# Fitting a minibinder to an HNH endonuclease

How does a small protein grip a surface where greasy side chains sit right beside charged ones? This site on an HNH endonuclease from Enterobacterales mixes leucines and aromatic rings with acids and bases. A binder must cover the former without stranding the latter away from water.

The target sequence: MKANKGRDDLPISRIRELFSYDPNTGELVWKERSAETFKSKAGYVNFMREFCGKSAGAVSNRGYLRLKIQERSYLSHRVIWALFYGEWPSAEIDHINGVKTDNRILNLRNVPMLENERNKSRPENNTSGYIGVWYRKDKDLWQAAIRANGVRYHLGYHETPELAYAARLKKQKELGFHENHGR

The starting minibinder, 63 residues long: MSKKEQQREVVEAIHRLPAVELGLLPLKDSKERAQARKDAKERMIELAKEFPKYAEVLEAFLN

Folding the sequences together gives this model.
Amino acid sequence: MKANKGRDDLPISRIRELFSYDPNTGELVWKERSAETFKSKAGYVNFMREFCGKSAGAVSNRGYLRLKIQERSYLSHRVIWALFYGEWPSAEIDHINGVKTDNRILNLRNVPMLENERNKSRPENNTSGYIGVWYRKDKDLWQAAIRANGVRYHLGYHETPELAYAARLKKQKELGFHENHGR
Amino acid sequence: MSKKEQQREVVEAIHRLPAVELGLLPLKDSKERAQARKDAKERMIELAKEFPKYAEVLEAFLN
Repeated sequence: MKANKGRDDLPISRIRELFSYDPNTGELVWKERSAETFKSKAGYVNFMREFCGKSAGAVSNRGYLRLKIQERSYLSHRVIWALFYGEWPSAEIDHINGVKTDNRILNLRNVPMLENERNKSRPENNTSGYIGVWYRKDKDLWQAAIRANGVRYHLGYHETPELAYAARLKKQKELGFHENHGR
Repeated sequence: MSKKEQQREVVEAIHRLPAVELGLLPLKDSKERAQARKDAKERMIELAKEFPKYAEVLEAFLN
């Protein structure tokens, strides 16, 4: 049983076919779709008129943006995480600045983000908000890591959380996460 | 430009390239995507020159 409230049952390649996303503004937009993906021409015309090119999602009564895809409801921030990082979040997503509709990628964090598999230093608070980046108080540096195919890659220590995050994004690209290949 | 603003500019530039490569931006054809990729890389090069302390990471990210 999933511990999260949102669904995560869509392939990531499917999500990338449906939406565009600007990580620096947080804007999620319905992409153009080919007419042959619709059951009728009327449905296609209506989609192209009412949705295509427009902001996706509606504010729910709990304040989060939600998407309706094929009669199922999804939390926009969970879809955004999957769309950008190529994997569904393992836990709930939190908005760092408390604004529930601010879905810029840097404002999202996967809660809990604690690293406790080793007995070295336990991150007290991953205040960076970046996936795979935490502060190492013993070194006064930011550690980067990424997990892929059951392997944890340690990406060293960096002077700023932004540098650590850049290293992680570069490694993610090198590992060949195929985000248009939604298994 | 403050240190915070410099960091923001660098992170936004870093995000732009994967967003283009993953096809996330609302770009209408392959010509626009190629131009956006070029623009994103040029921005990283500009920032590496403007902020030398980020130059090594930006240049390594481009490779």

All structures and changes in binding here were computed, not measured. At the start, the binder's first helix lay across target Leu106 and Tyr165, the following loop met the strand around target Tyr21, and its third helix touched target Leu163 and Leu169. Each step edited the incumbent, the best design so far.

## Step 1: L22R + L24I + L25M

Given L22R + L24I + L25M, the model expected greatly diminished binding and found no reliable pose. Binder Leu24 had rested against target Arg16, Leu83 and Phe84, with a backbone hydrogen bond to Tyr21. Isoleucine branches closer to the backbone and may have fitted poorly, though the neighbouring edits could also be responsible.

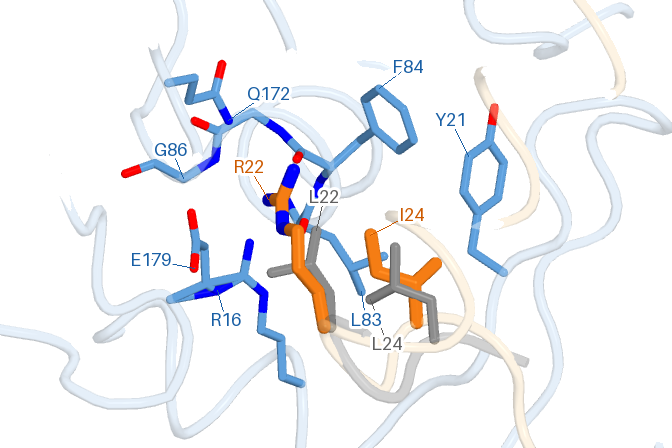
L24I and L22R overlaid on the earlier pose near target Arg16, Tyr21 and Phe84, with old side chains gray, new ones orange and target residues blue. These views use one predicted model apiece and draw its polar contacts as dashes; the text counts only contacts that most of the models share.

## Step 2: L22S + L25I

L22S + L25I sharply weakened predicted binding, leaving no trustworthy complex. Binder Leu22, ending the first helix, had grazed target Arg16 and Phe84, while Leu25 lay against target Asp22. The edits may have disturbed the turn from helix into loop.

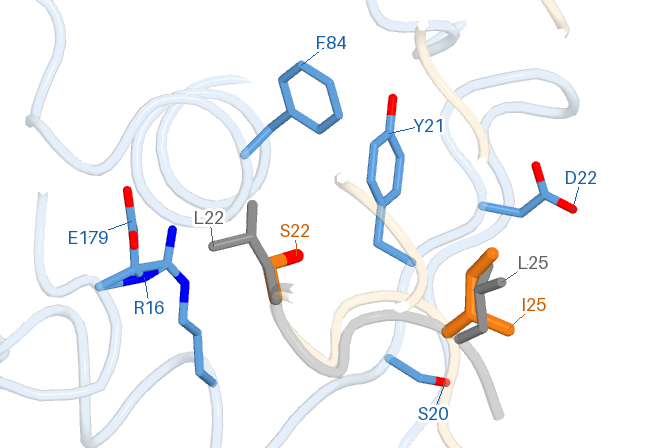
L25I and L22S overlaid on the earlier pose near target Arg16, Asp22 and Phe84.

## Step 3: H15R + E21W

Predicted affinity for H15R + E21W fell steeply, and the pose became uncertain. Binder His15 had nestled among target Pro23, Phe84, Ile105, Leu106 and Tyr165, hydrogen bonding to Asn24 and Tyr165. A long, charged arginine plausibly suited that pocket less than a compact ring. Binder Glu21 had no lasting contact, but its replacement was not tested alone.

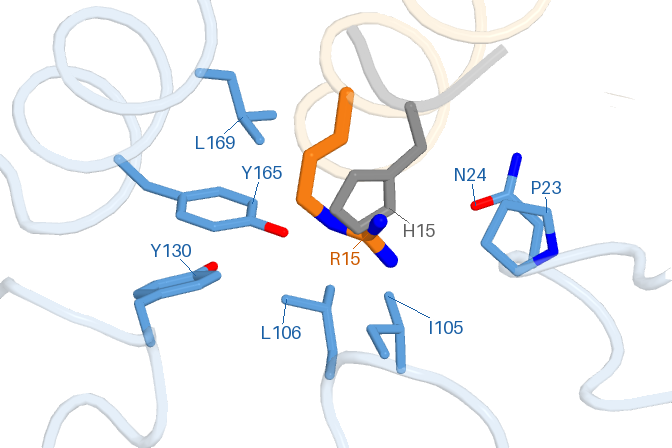
H15R overlaid on the earlier pose near target Pro23, Leu106 and Tyr165.

## Step 4: E21W + L22Y

With E21W + L22Y included, the binder was predicted to trail the incumbent badly. Two large aromatics replaced residues that had made little contact. With no dependable pose, crowding at the helix end is only a guess.

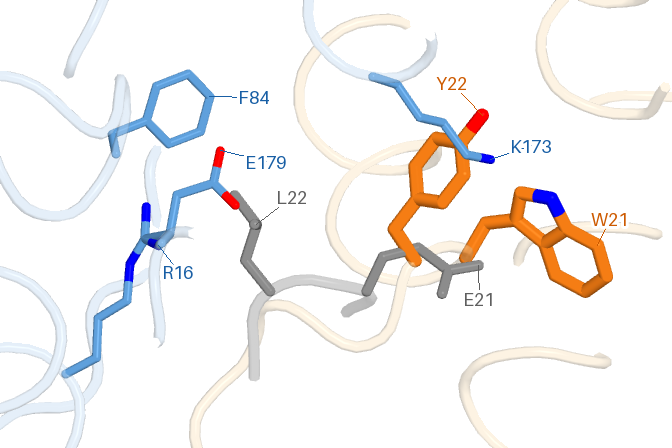
L22Y and E21W overlaid on the earlier pose near target Arg16, Phe84 and Lys173.

## Step 5: V11F + G23E + P26S

The V11F + G23E + P26S variant engaged the target far less strongly in the model, without a convincing pose. Binder Val11 had touched target Leu106 and Glu162. In the loop, Gly23 had hydrogen bonded through its backbone to target Lys31, and Pro26 had met Ser20. Losing both glycine and proline could have reshaped that loop, so the result did not isolate phenylalanine's effect.

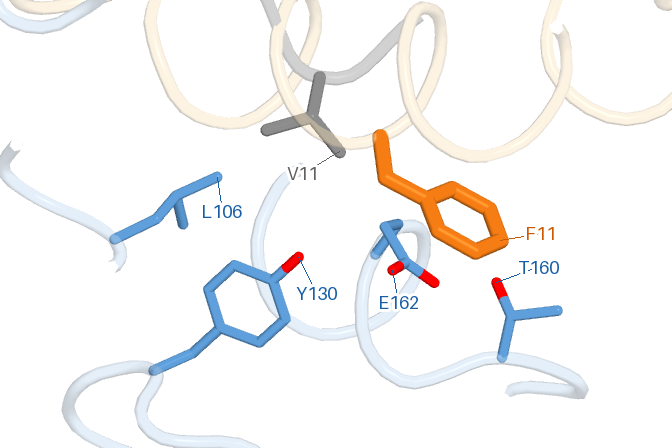
V11F overlaid on the earlier pose near target Leu106, Tyr130 and Glu162.

## Step 6: H15R + L27P + F61L

Given H15R + L27P + F61L, expected binding was much poorer, with no clear docking. The binder again lost its pocket histidine, along with the Phe61 ring that had covered target Leu169 and Lys170. Leu27 had made no stable contact. Suspicion of arginine at 15 grew, short of proof.

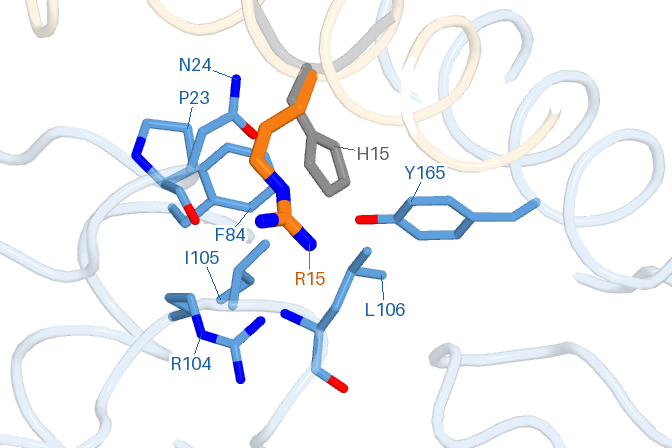
H15R overlaid on the earlier pose near target Asn24, Phe84 and Tyr165.

## Step 7: Y54A + V57A

Y54A + V57A greatly weakened modelled binding, and no reliable pose remained. Binder Tyr54, in a loop, and Val57, in the third helix, had both leaned on target Leu163. Alanines probably left that leucine uncovered, and may also have loosened the binder's fold.

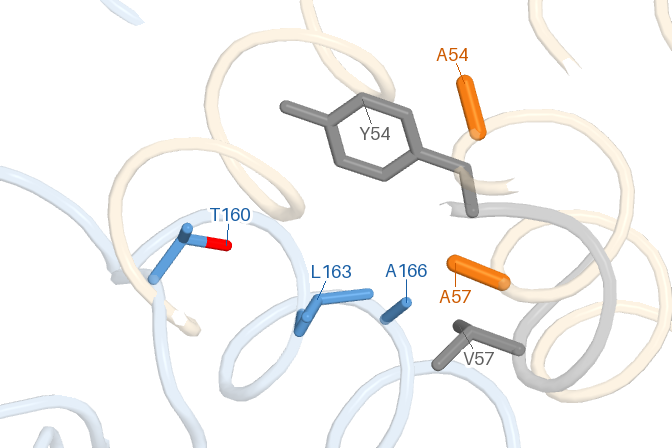
V57A and Y54A overlaid on the earlier pose near target Thr160, Leu163 and Ala166.

## Step 8: E12N + E21L + L22H

Predicted affinity for E12N + E21L + L22H dropped heavily. Binder Glu12 had touched target Asn24 and formed a backbone hydrogen bond with it, which asparagine could in principle retain. Lacking a credible new pose, the contacts could not separate this edit from the two at the helix end.

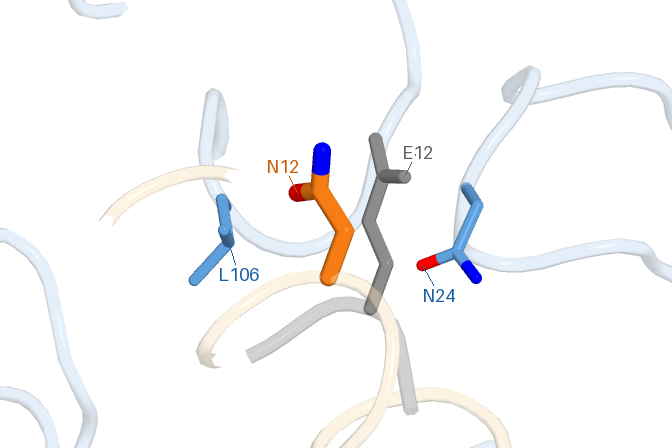
E12N overlaid on the earlier pose near target Asn24 and Leu106.

## Step 9: Q7L + V11L

With Q7L + V11L, the binder was predicted to outbind the incumbent by a wide margin. Binder Leu7 lay against target Glu162, as glutamine had. Leu11 kept target Leu106 and reached Tyr165 in place of Glu162. Better nonpolar coverage along the first helix probably outweighed losing the hydrogen bond from binder His15 to target Asn24 and Pro26's contact with target Ser20. The pair was carried forward.

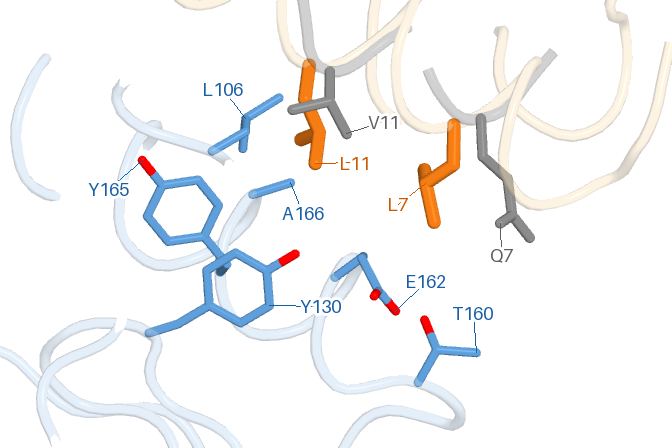
V11L and Q7L near target Leu106, Glu162 and Tyr165.

## Step 10: E12D + P26R

The E12D + P26R variant was modelled as engaging far less strongly, with no secure pose. Binder Glu12 had contacted target Asn24, while Pro26 only brushed Ser20. Aspartate preserved the charge, whereas arginine added charge and removed a backbone restraint, perhaps the greater disturbance.

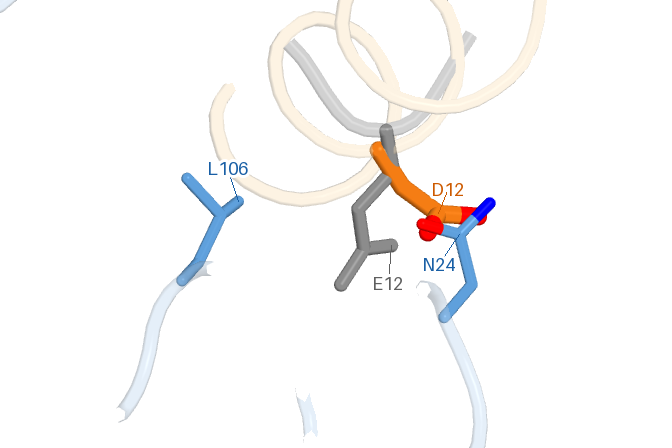
E12D overlaid on the earlier pose near target Asn24 and Leu106.

## Step 11: L11T + E12S

Given L11T + E12S, the model expected much weaker binding. Binder Thr11 touched target Leu106 and Glu162 but no longer Tyr165. Ser12 kept the backbone hydrogen bond to target Asn24 and added another, while binder Ile14 and Tyr54 gained contacts with target Ala166 and Leu163. These apparently could not offset a smaller, more polar residue at 11, though both edits also tend to destabilize helices.

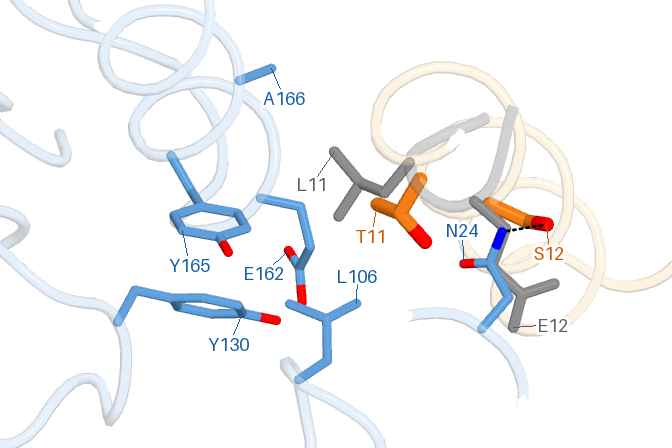
L11T and E12S near target Asn24, Leu106 and Tyr165.

## Step 12: R8K + P18L

R8K + P18L strengthened predicted binding, and both joined the incumbent. Binder Pro18 had touched only target Phe84, whereas leucine also reached Leu169 and Lys173 and should suit a helix better. That seems the likelier source of the gain, since binder Lys8 traded arginine's faint contact with target Leu106 for a spot near the like-charged Arg104. Elsewhere, binder Pro26 regained target Ser20 and Leu22 lost Arg16.

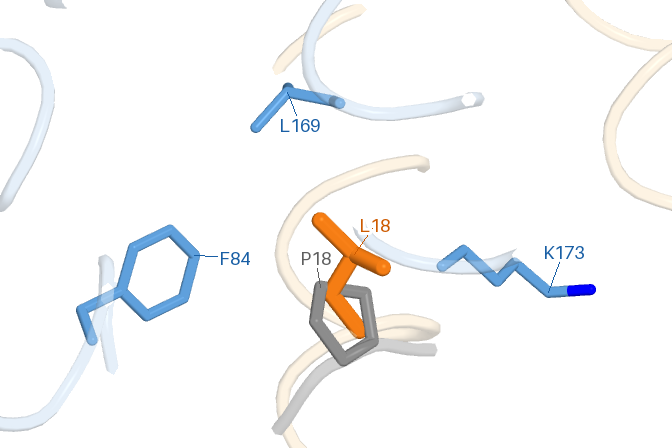
P18L near target Phe84, Leu169 and Lys173.

## Step 13: L11F + E12D + P26L

Predicted affinity for L11F + E12D + P26L stayed about the same, so the incumbent stood. Binder Phe11 added target Ala166 and Leu169 to leucine's contacts, Asp12 held Asn24, and Leu26 held Ser20. More contact brought no evident gain. Still, phenylalanine and aspartate were tolerated here, pointing toward the loop edits in steps 5 and 10, although those had different backgrounds.

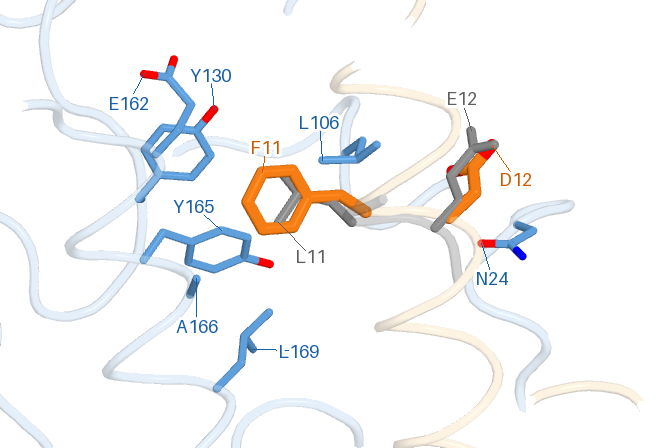
L11F and E12D near target Asn24, Tyr165 and Leu169.

## Step 14: V20I + M44I

With V20I + M44I, the binder was expected to track the incumbent closely, and neither edit was kept. These positions, in the first and second helices, made no persistent target contact before or after. Binder Leu18 slipped off target Phe84 at no apparent net cost.

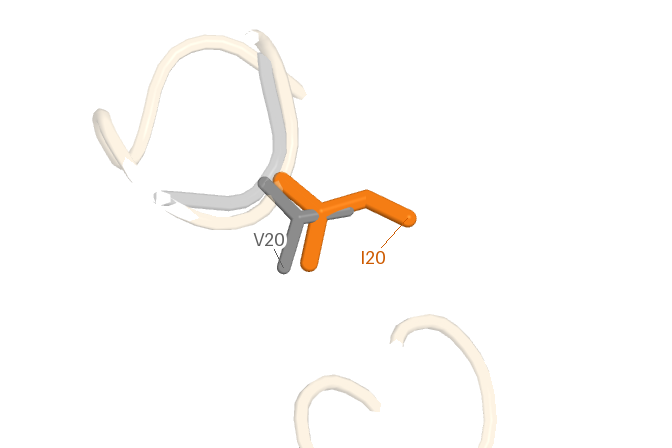
V20I, with no target residue close enough to draw.

## Step 15: V10I + S30E + M44I

The V10I + S30E + M44I variant engaged the target more strongly in the model and became the incumbent. None of the edited residues steadily touched the target, before or after. Binder Glu21 gained a salt bridge to target Lys173, while Leu18 again lost Phe84. A subtle shift in the helices might be responsible, but the contacts did not reveal which edit mattered.

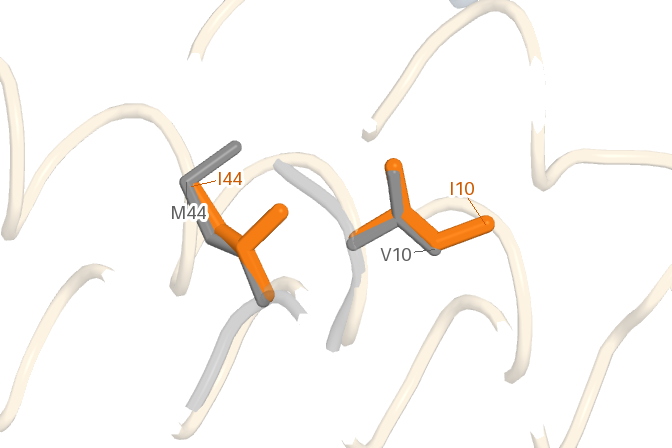
V10I and M44I, with no target residue close enough to draw.

## What this target wants

The best design carried Q7L + R8K + V10I + V11L + P18L + S30E + M44I, with a confidently modelled interface and far better predicted binding than the start.

Its sequence: MSKKEQLKEILEAIHRLLAVELGLLPLKDEKERAQARKDAKERIIELAKEFPKYAEVLEAFLN

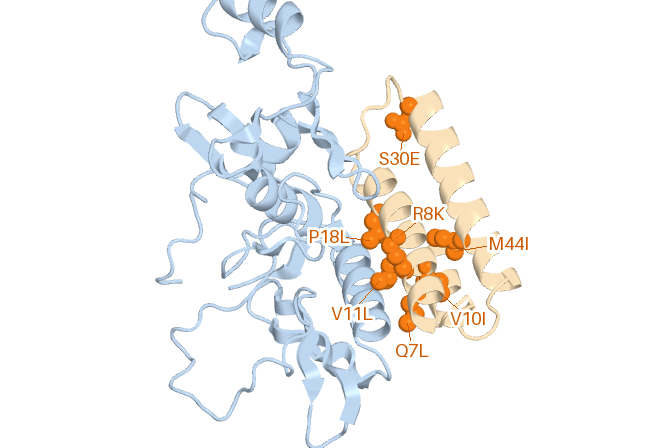
The final complex, with the target pale blue, the binder pale orange and side chains changed from the start as orange spheres.

The predictions favor a nonpolar stripe along the binder's first helix: leucine at 7 beside target Glu162 and Leu163, leucine or phenylalanine at 11 against Leu106 and Tyr165, and leucine at 18 reaching Leu169 and Phe177. Within that stripe, binder His15 supplied a compact ring that hydrogen bonded to target Tyr165. At its ends, binder Lys4 and Glu21 paired with target Glu162 and Lys173.

They also favor keeping binder Leu24 against target Leu83 and Phe84, its backbone bonded to Tyr21, and retaining bulk at binder 54, 57 and 61, near target Leu163 and Leu169. They argue against threonine at 11, arginine at 15, and remodelling binder residues 21 to 25, though each warning rests on combined edits.